Student: The target is the ribonuclease P protein component of Corynebacterium glutamicum: MLPAQHKLNSSMQFRTVMRKGRRAGSKTVVVHLWDSAESLDGTEKQGEVASFGGPRFGLVVSKAVGNAVVRHRTSRRLRHICASIVEKSPELLSPTHHVVIRALAGAGNAPSAELERDIRYGLGKTSRVRTNK

The starting design is a 75-residue minibinder: SEKETIKEIIKLSEELAKANDNADEKKYMKTLKKLMKKFDELEKYPGAKKKIKALVFDLMNMLNGGEPTHHYPLQ

Predicted complex (target, then binder):
Amino acid sequence: MLPAQHKLNSSMQFRTVMRKGRRAGSKTVVVHLWDSAESLDGTEKQGEVASFGGPRFGLVVSKAVGNAVVRHRTSRRLRHICASIVEKSPELLSPTHHVVIRALAGAGNAPSAELERDIRYGLGKTSRVRTNK
Amino acid sequence: SEKETIKEIIKLSEELAKANDNADEKKYMKTLKKLMKKFDELEKYPGAKKKIKALVFDLMNMLNGGEPTHHYPLQ
């Protein structure tokens, strides 16, 4: 299960991820990631709040995924996968990352290995500070 | 006006949720950009922060199938 320190704390964190975050889509999910360390200016902290408690996750599981039972099950599976990634692969994430995982229609019927593959892909694509371009 | 901006935010939130429900990613991203711009406009009004929090909370519910339970990030 996902501990409270790894959950988004407020609707304002969700807004900031959706407003400023990078996005990477795949077959089963879209990953949105914002590094809250970007809110730090060595002298200014009053406009935004950086968070250091560990990577934080929120979920969007829409009606496209299925009925309420399917959406709740999908949410539980996604939270479990996020917790597993935090434990097993901490190098993919920073304590300052805020992440929203948006489940696509196929997520409700996807094997857990496929969901995890797609989440890991999205985290890799969105967590880079700078590309080699 | 503030009231007109709030009405547009509600309209765009419903459009975003519908685009997400329909798996229309192009429409989703176009609507998301408009919606974030409208939140920026609302933020200019005095005391808007509380209203913005409420509006984003409603948006999260719409995006999650209108669930009555508060999942994110409240718990």

How does it sit?

Tutor: Every structure and binding outcome here is computed, not measured. Binder helix 2 pairs E25, D40 and E43 with target arginines and rests L32 against target M18. Helix 3 covers target M12, F14 and V60, while its N64 hydrogen-bonds to the target backbone at L59 and V61. The final loop reaches target L8 and N9.

Student: What does K53S do in helix 3?

Tutor: Computed binding is about level, so lysine stays. Serine keeps the backbone hydrogen bond to target S11 and trades packing against M12 for a hydrogen bond to Q46, apparently an even exchange.

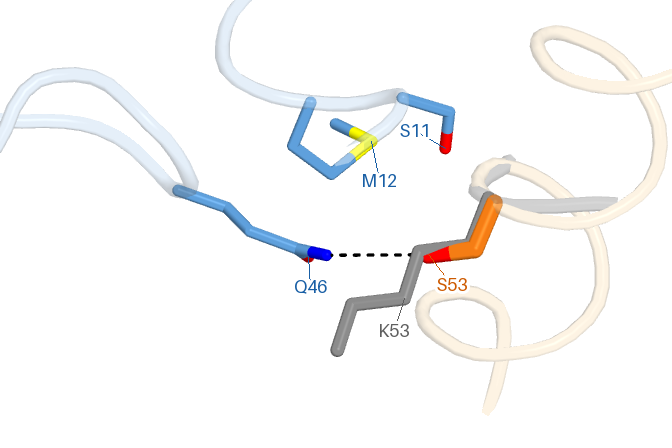
K53S is shown with target S11, M12 and Q46, the old side chain gray, the new one orange and target residues blue. These views use one predicted model apiece and draw its polar contacts as dashes; only those that persist from model to model count as bonds in the text.

Student: And P73H, in the final loop?

Tutor: It is more likely to bind, by the model, and becomes the working design. Proline lies against target L8 and N9; histidine meets A4 and K7 and makes a backbone hydrogen bond with L8. Proline lacks a backbone NH, so removing it may matter, though that need not make every replacement suitable.

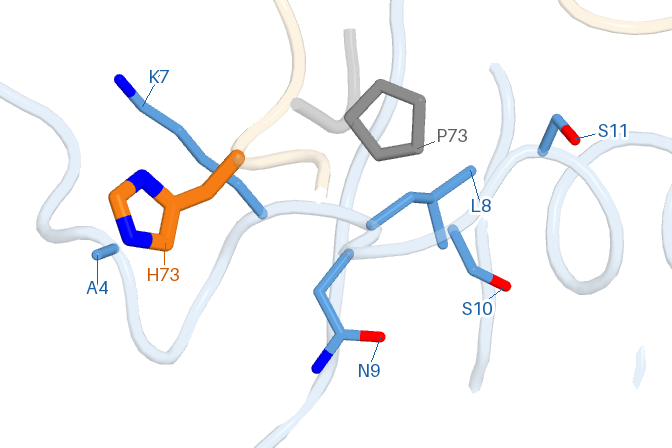
P73H appears with target A4, K7, L8 and N9.

Student: What about M29Q in helix 2?

Tutor: It scores about the same and is set aside. Both side chains lie against target R23, which seems to accept a polar neighbor.

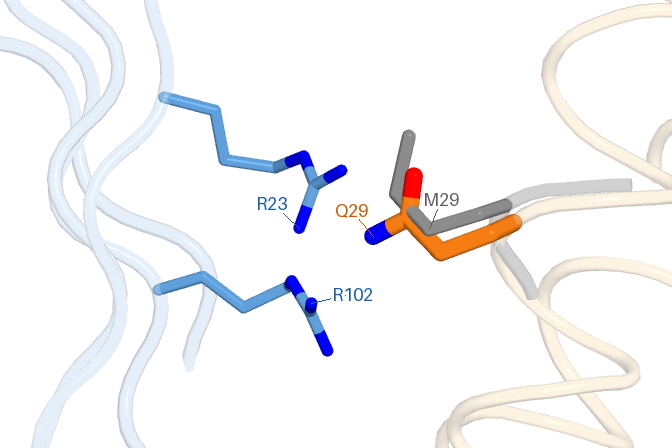
M29Q is drawn with target R23 and R102.

Student: How does K49S+I52E+K53T+F57H fare in helix 3?

Tutor: Predicted affinity is lower. Binder E52 gains a salt bridge to target R15 while binder D40 loses its own, suggesting competition for one arginine. T53 exchanges target S11 and M12 for Q46, and positions 49 and 57 remain marginal. No single mutation can be blamed.

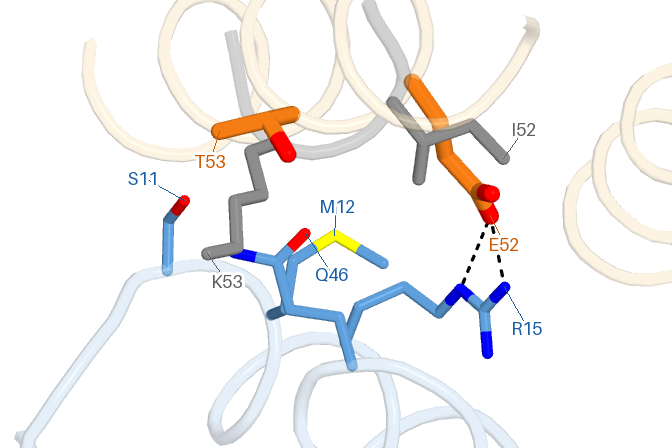
I52E+K53T is shown with target S11, M12, R15 and Q46.

Student: And the loop variant H71K+H73D?

Tutor: The calculation disfavors it. Position 71 leaves target L59, position 73 leaves A4, K7 and L8, and binder Y72 loses packing too. A looser loop is a plausible cause.

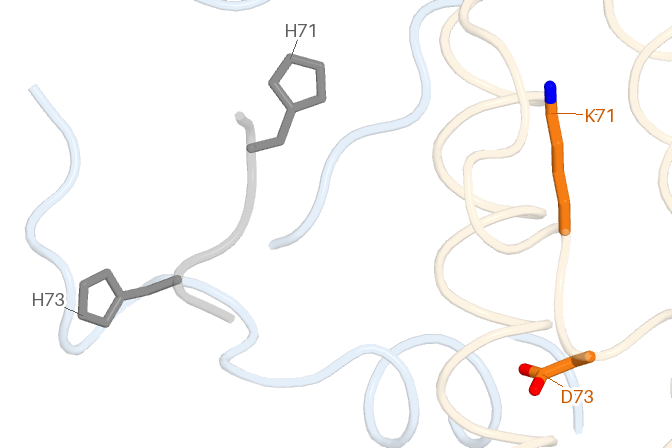
H71K+H73D is shown with the old binder laid over the new pose.

Student: What about F39L+M60Y, across helices 2 and 3?

Tutor: Predicted affinity hardly moves, and the working design stands. Tyrosine keeps methionine's contact with target F14 and hydrogen-bonds to the L59 backbone, but lost packing by binder H71 and Y72 may offset that. Position 39 only grazes target R15 either way.

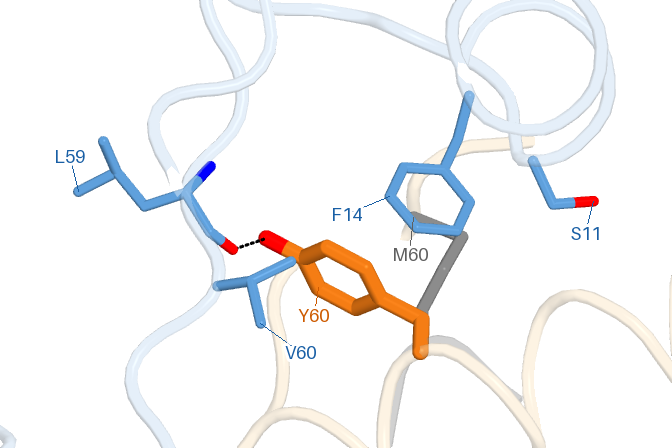
M60Y appears with target S11, F14, L59 and V60.

Student: Does H71W change anything?

Tutor: It scores level and is not kept. Tryptophan gives up target L59, and binder Y72 loses the same packing as in H71K+H73D. Those contacts therefore look dispensable, casting suspicion on that earlier variant's new charges or its losses at position 73.

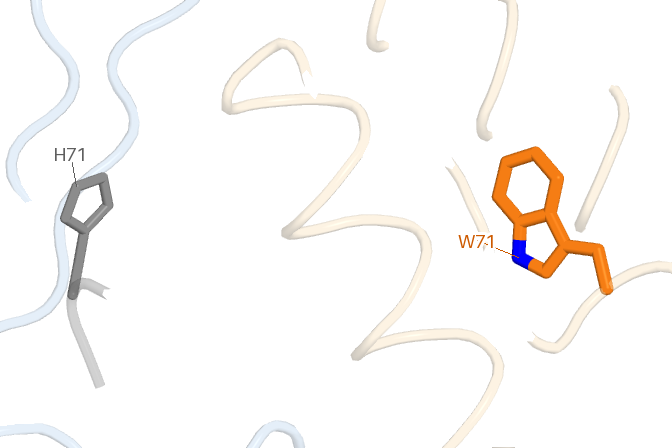
H71W is shown with the old binder overlaid on the new pose.

Student: What comes of M60F+N64L in helix 3?

Tutor: This variant is far less likely to bind, by the model. Both new residues pack against the target strand around V60, but leucine lacks the amide that hydrogen-bonds to the L59 and V61 backbone. The pose shifts, and binder K53 loses target S11 and M12. The missing amide is a likely cause, though neither mutation is isolated.

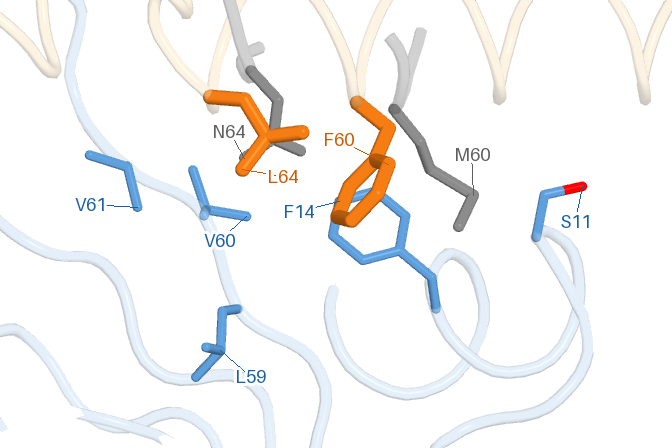
M60F+N64L is drawn with target F14, L59, V60 and V61.

Student: And E14K+M29Q+K53E+H73D?

Tutor: Computed binding goes down. Position 14 in helix 1 stays off the target, Q29 adds a hydrogen bond to target R23, and E53 retains lysine's contacts. D73 again loses histidine's hold around target L8, making it a suspect, although the charge reversals could contribute.

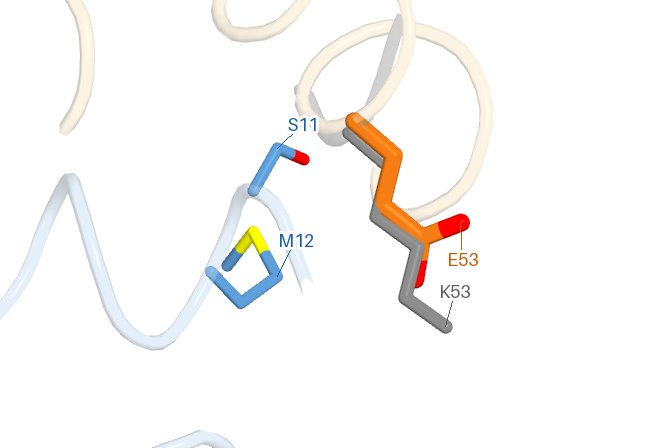
K53E appears with target S11 and M12.

Student: What about H73W alone?

Tutor: It scores below the working design. The backbone hydrogen bond moves from target L8 to L59, while binder N64 loses its own bond to target L59. The bulky ring may rearrange the loop at the expense of helix 3.

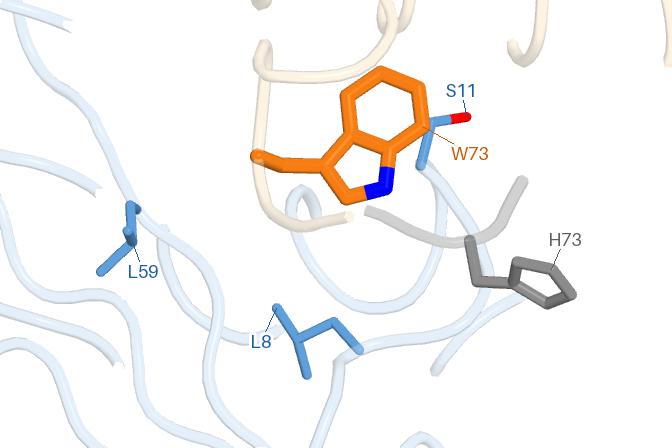
H73W is shown with target L8, S11 and L59, the old binder overlaid on the new pose.

Student: How does M29Q+M60R do?

Tutor: The calculation slightly favors it, and both mutations enter the working design. Q29 still rests against target R23. Arginine keeps the packing on target F14 and adds a hydrogen bond to the L8 backbone, a job suited to its long stem and polar tip. Since M29Q alone is neutral, R60 probably supplies the gain, despite some lost loop packing.

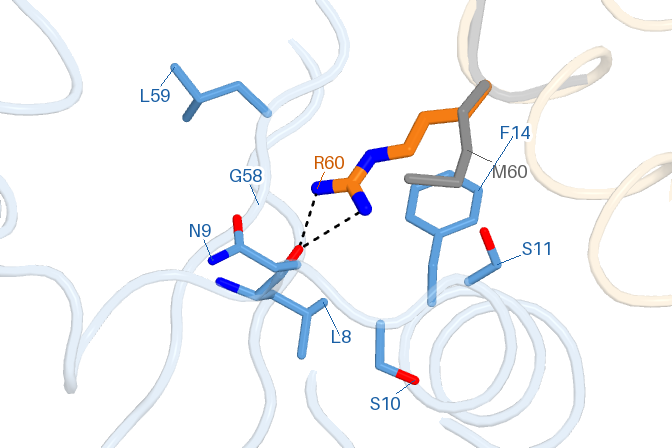
M60R is drawn with target residues including L8, S11 and F14.

Student: And E14K+K33Q+F39L+H73N?

Tutor: Computed binding goes up slightly, making this the working design. Binder H73 already has no stable contact at this stage, and N73 has none either. Positions 14 and 33 are off the interface, and L39 merely brushes target R15. The contacts do not explain the gain.

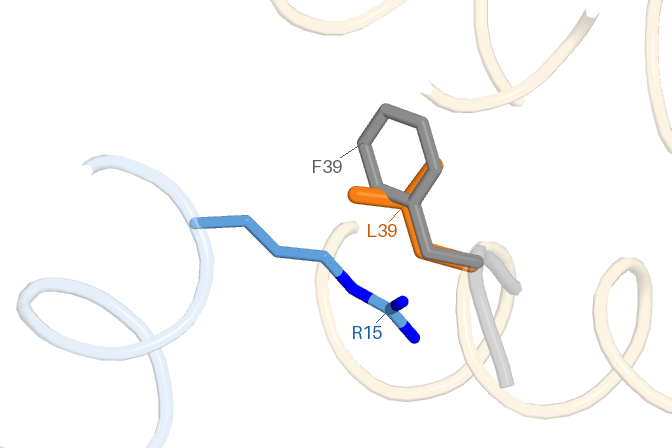
F39L appears beside target R15.

Student: What does S13A+Q29L do, in helices 1 and 2?

Tutor: Predicted affinity is lower. Leucine meets target R23 as glutamine does, and position 13 stays clear of the target. With contacts unchanged, the reason is unclear.

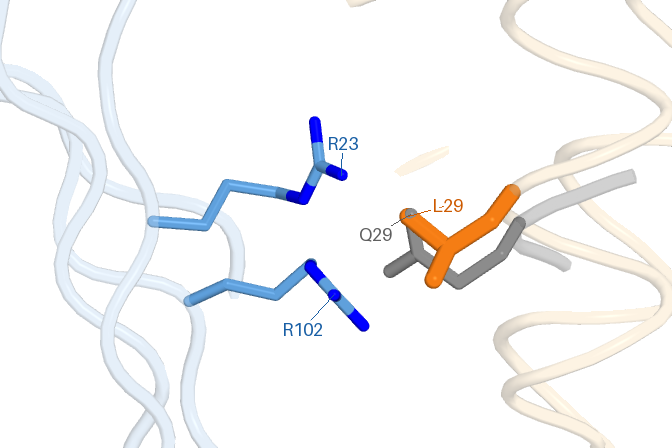
Q29L is shown with target R23 and R102.

Student: And L32T in helix 2?

Tutor: The calculation has no real preference, so leucine stays. The shorter threonine nearly loses target M18, but the binder's own L59 picks up that contact, perhaps compensating.

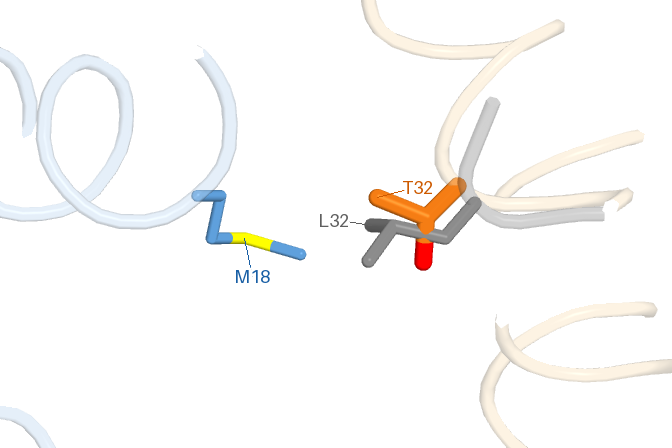
L32T is drawn beside target M18.

Student: What about K49N in helix 3?

Tutor: It is disfavored by the calculation. Lysine only skims target Q46, and asparagine makes no lasting contact. Elsewhere, binder D21 loses target K63 and binder I52 loses target R15, so the effect may be indirect.

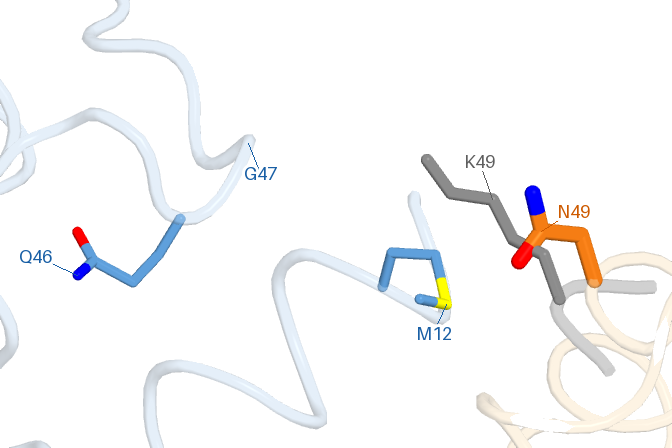
K49N appears with target M12, Q46 and G47.

Student: And T5I+N61S, in helices 1 and 3?

Tutor: It scores below the working design. Neither position holds the target before or after, so direct contacts offer no explanation.

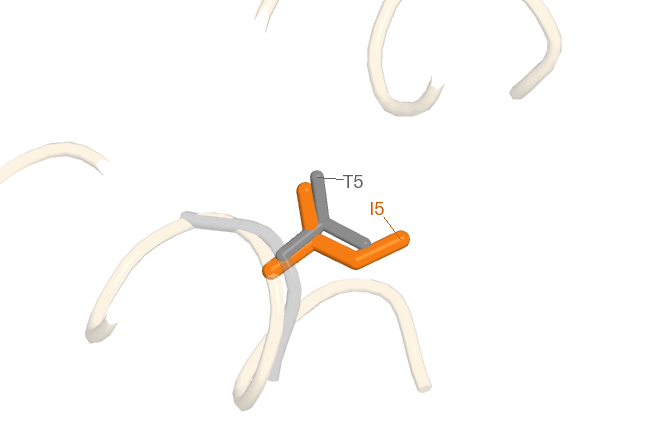
T5I is shown in close-up.

Student: Which design is best overall?

Tutor: The one carrying E14K+M29Q+K33Q+F39L+M60R+P73N relative to the start. Its predicted affinity is far higher, and its interface is modelled with confidence: SEKETIKEIIKLSKELAKANDNADEKKYQKTLQKLMKKLDELEKYPGAKKKIKALVFDLRNMLNGGEPTHHYNLQ

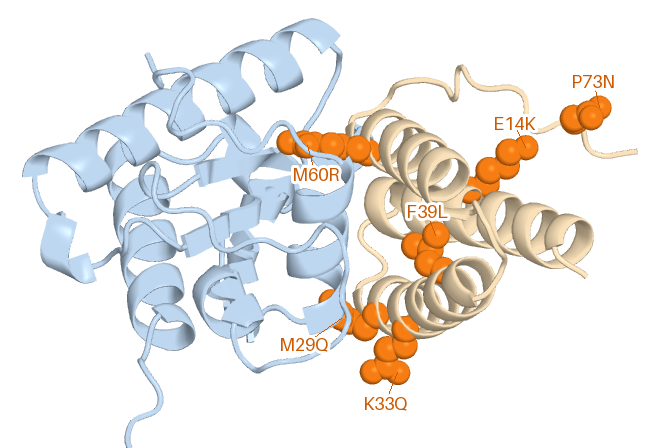
The final complex shows the target in pale blue and the binder in pale orange, with mutated side chains as orange spheres.

Student: So what does this target want from a binder?

Tutor: The predictions favor acidic residues at binder positions 25, 40 and 43, facing target R102, R19 and R15, with polar N20 and D21 bonding near target S62 and K63. They retain nonpolar packing from binder M36, I52, V56 and L63 around target M12, F14, M18 and V60, though most of these positions are never varied.

They also favor hydrogen bonds to the target backbone, apparently through an amide at binder position 64 and a long donor at 60 that also covers target F14. Positions 32 and 71 tolerate some change, and 29 accepts methionine or glutamine. At 73, the favored designs carry histidine or asparagine rather than proline, tryptophan or aspartate. The predictions suggest caution over an acid at 52 or replacing K49, and weigh most heavily against M60F+N64L, which swaps side-chain hydrogen bonds to the target strand for nonpolar bulk.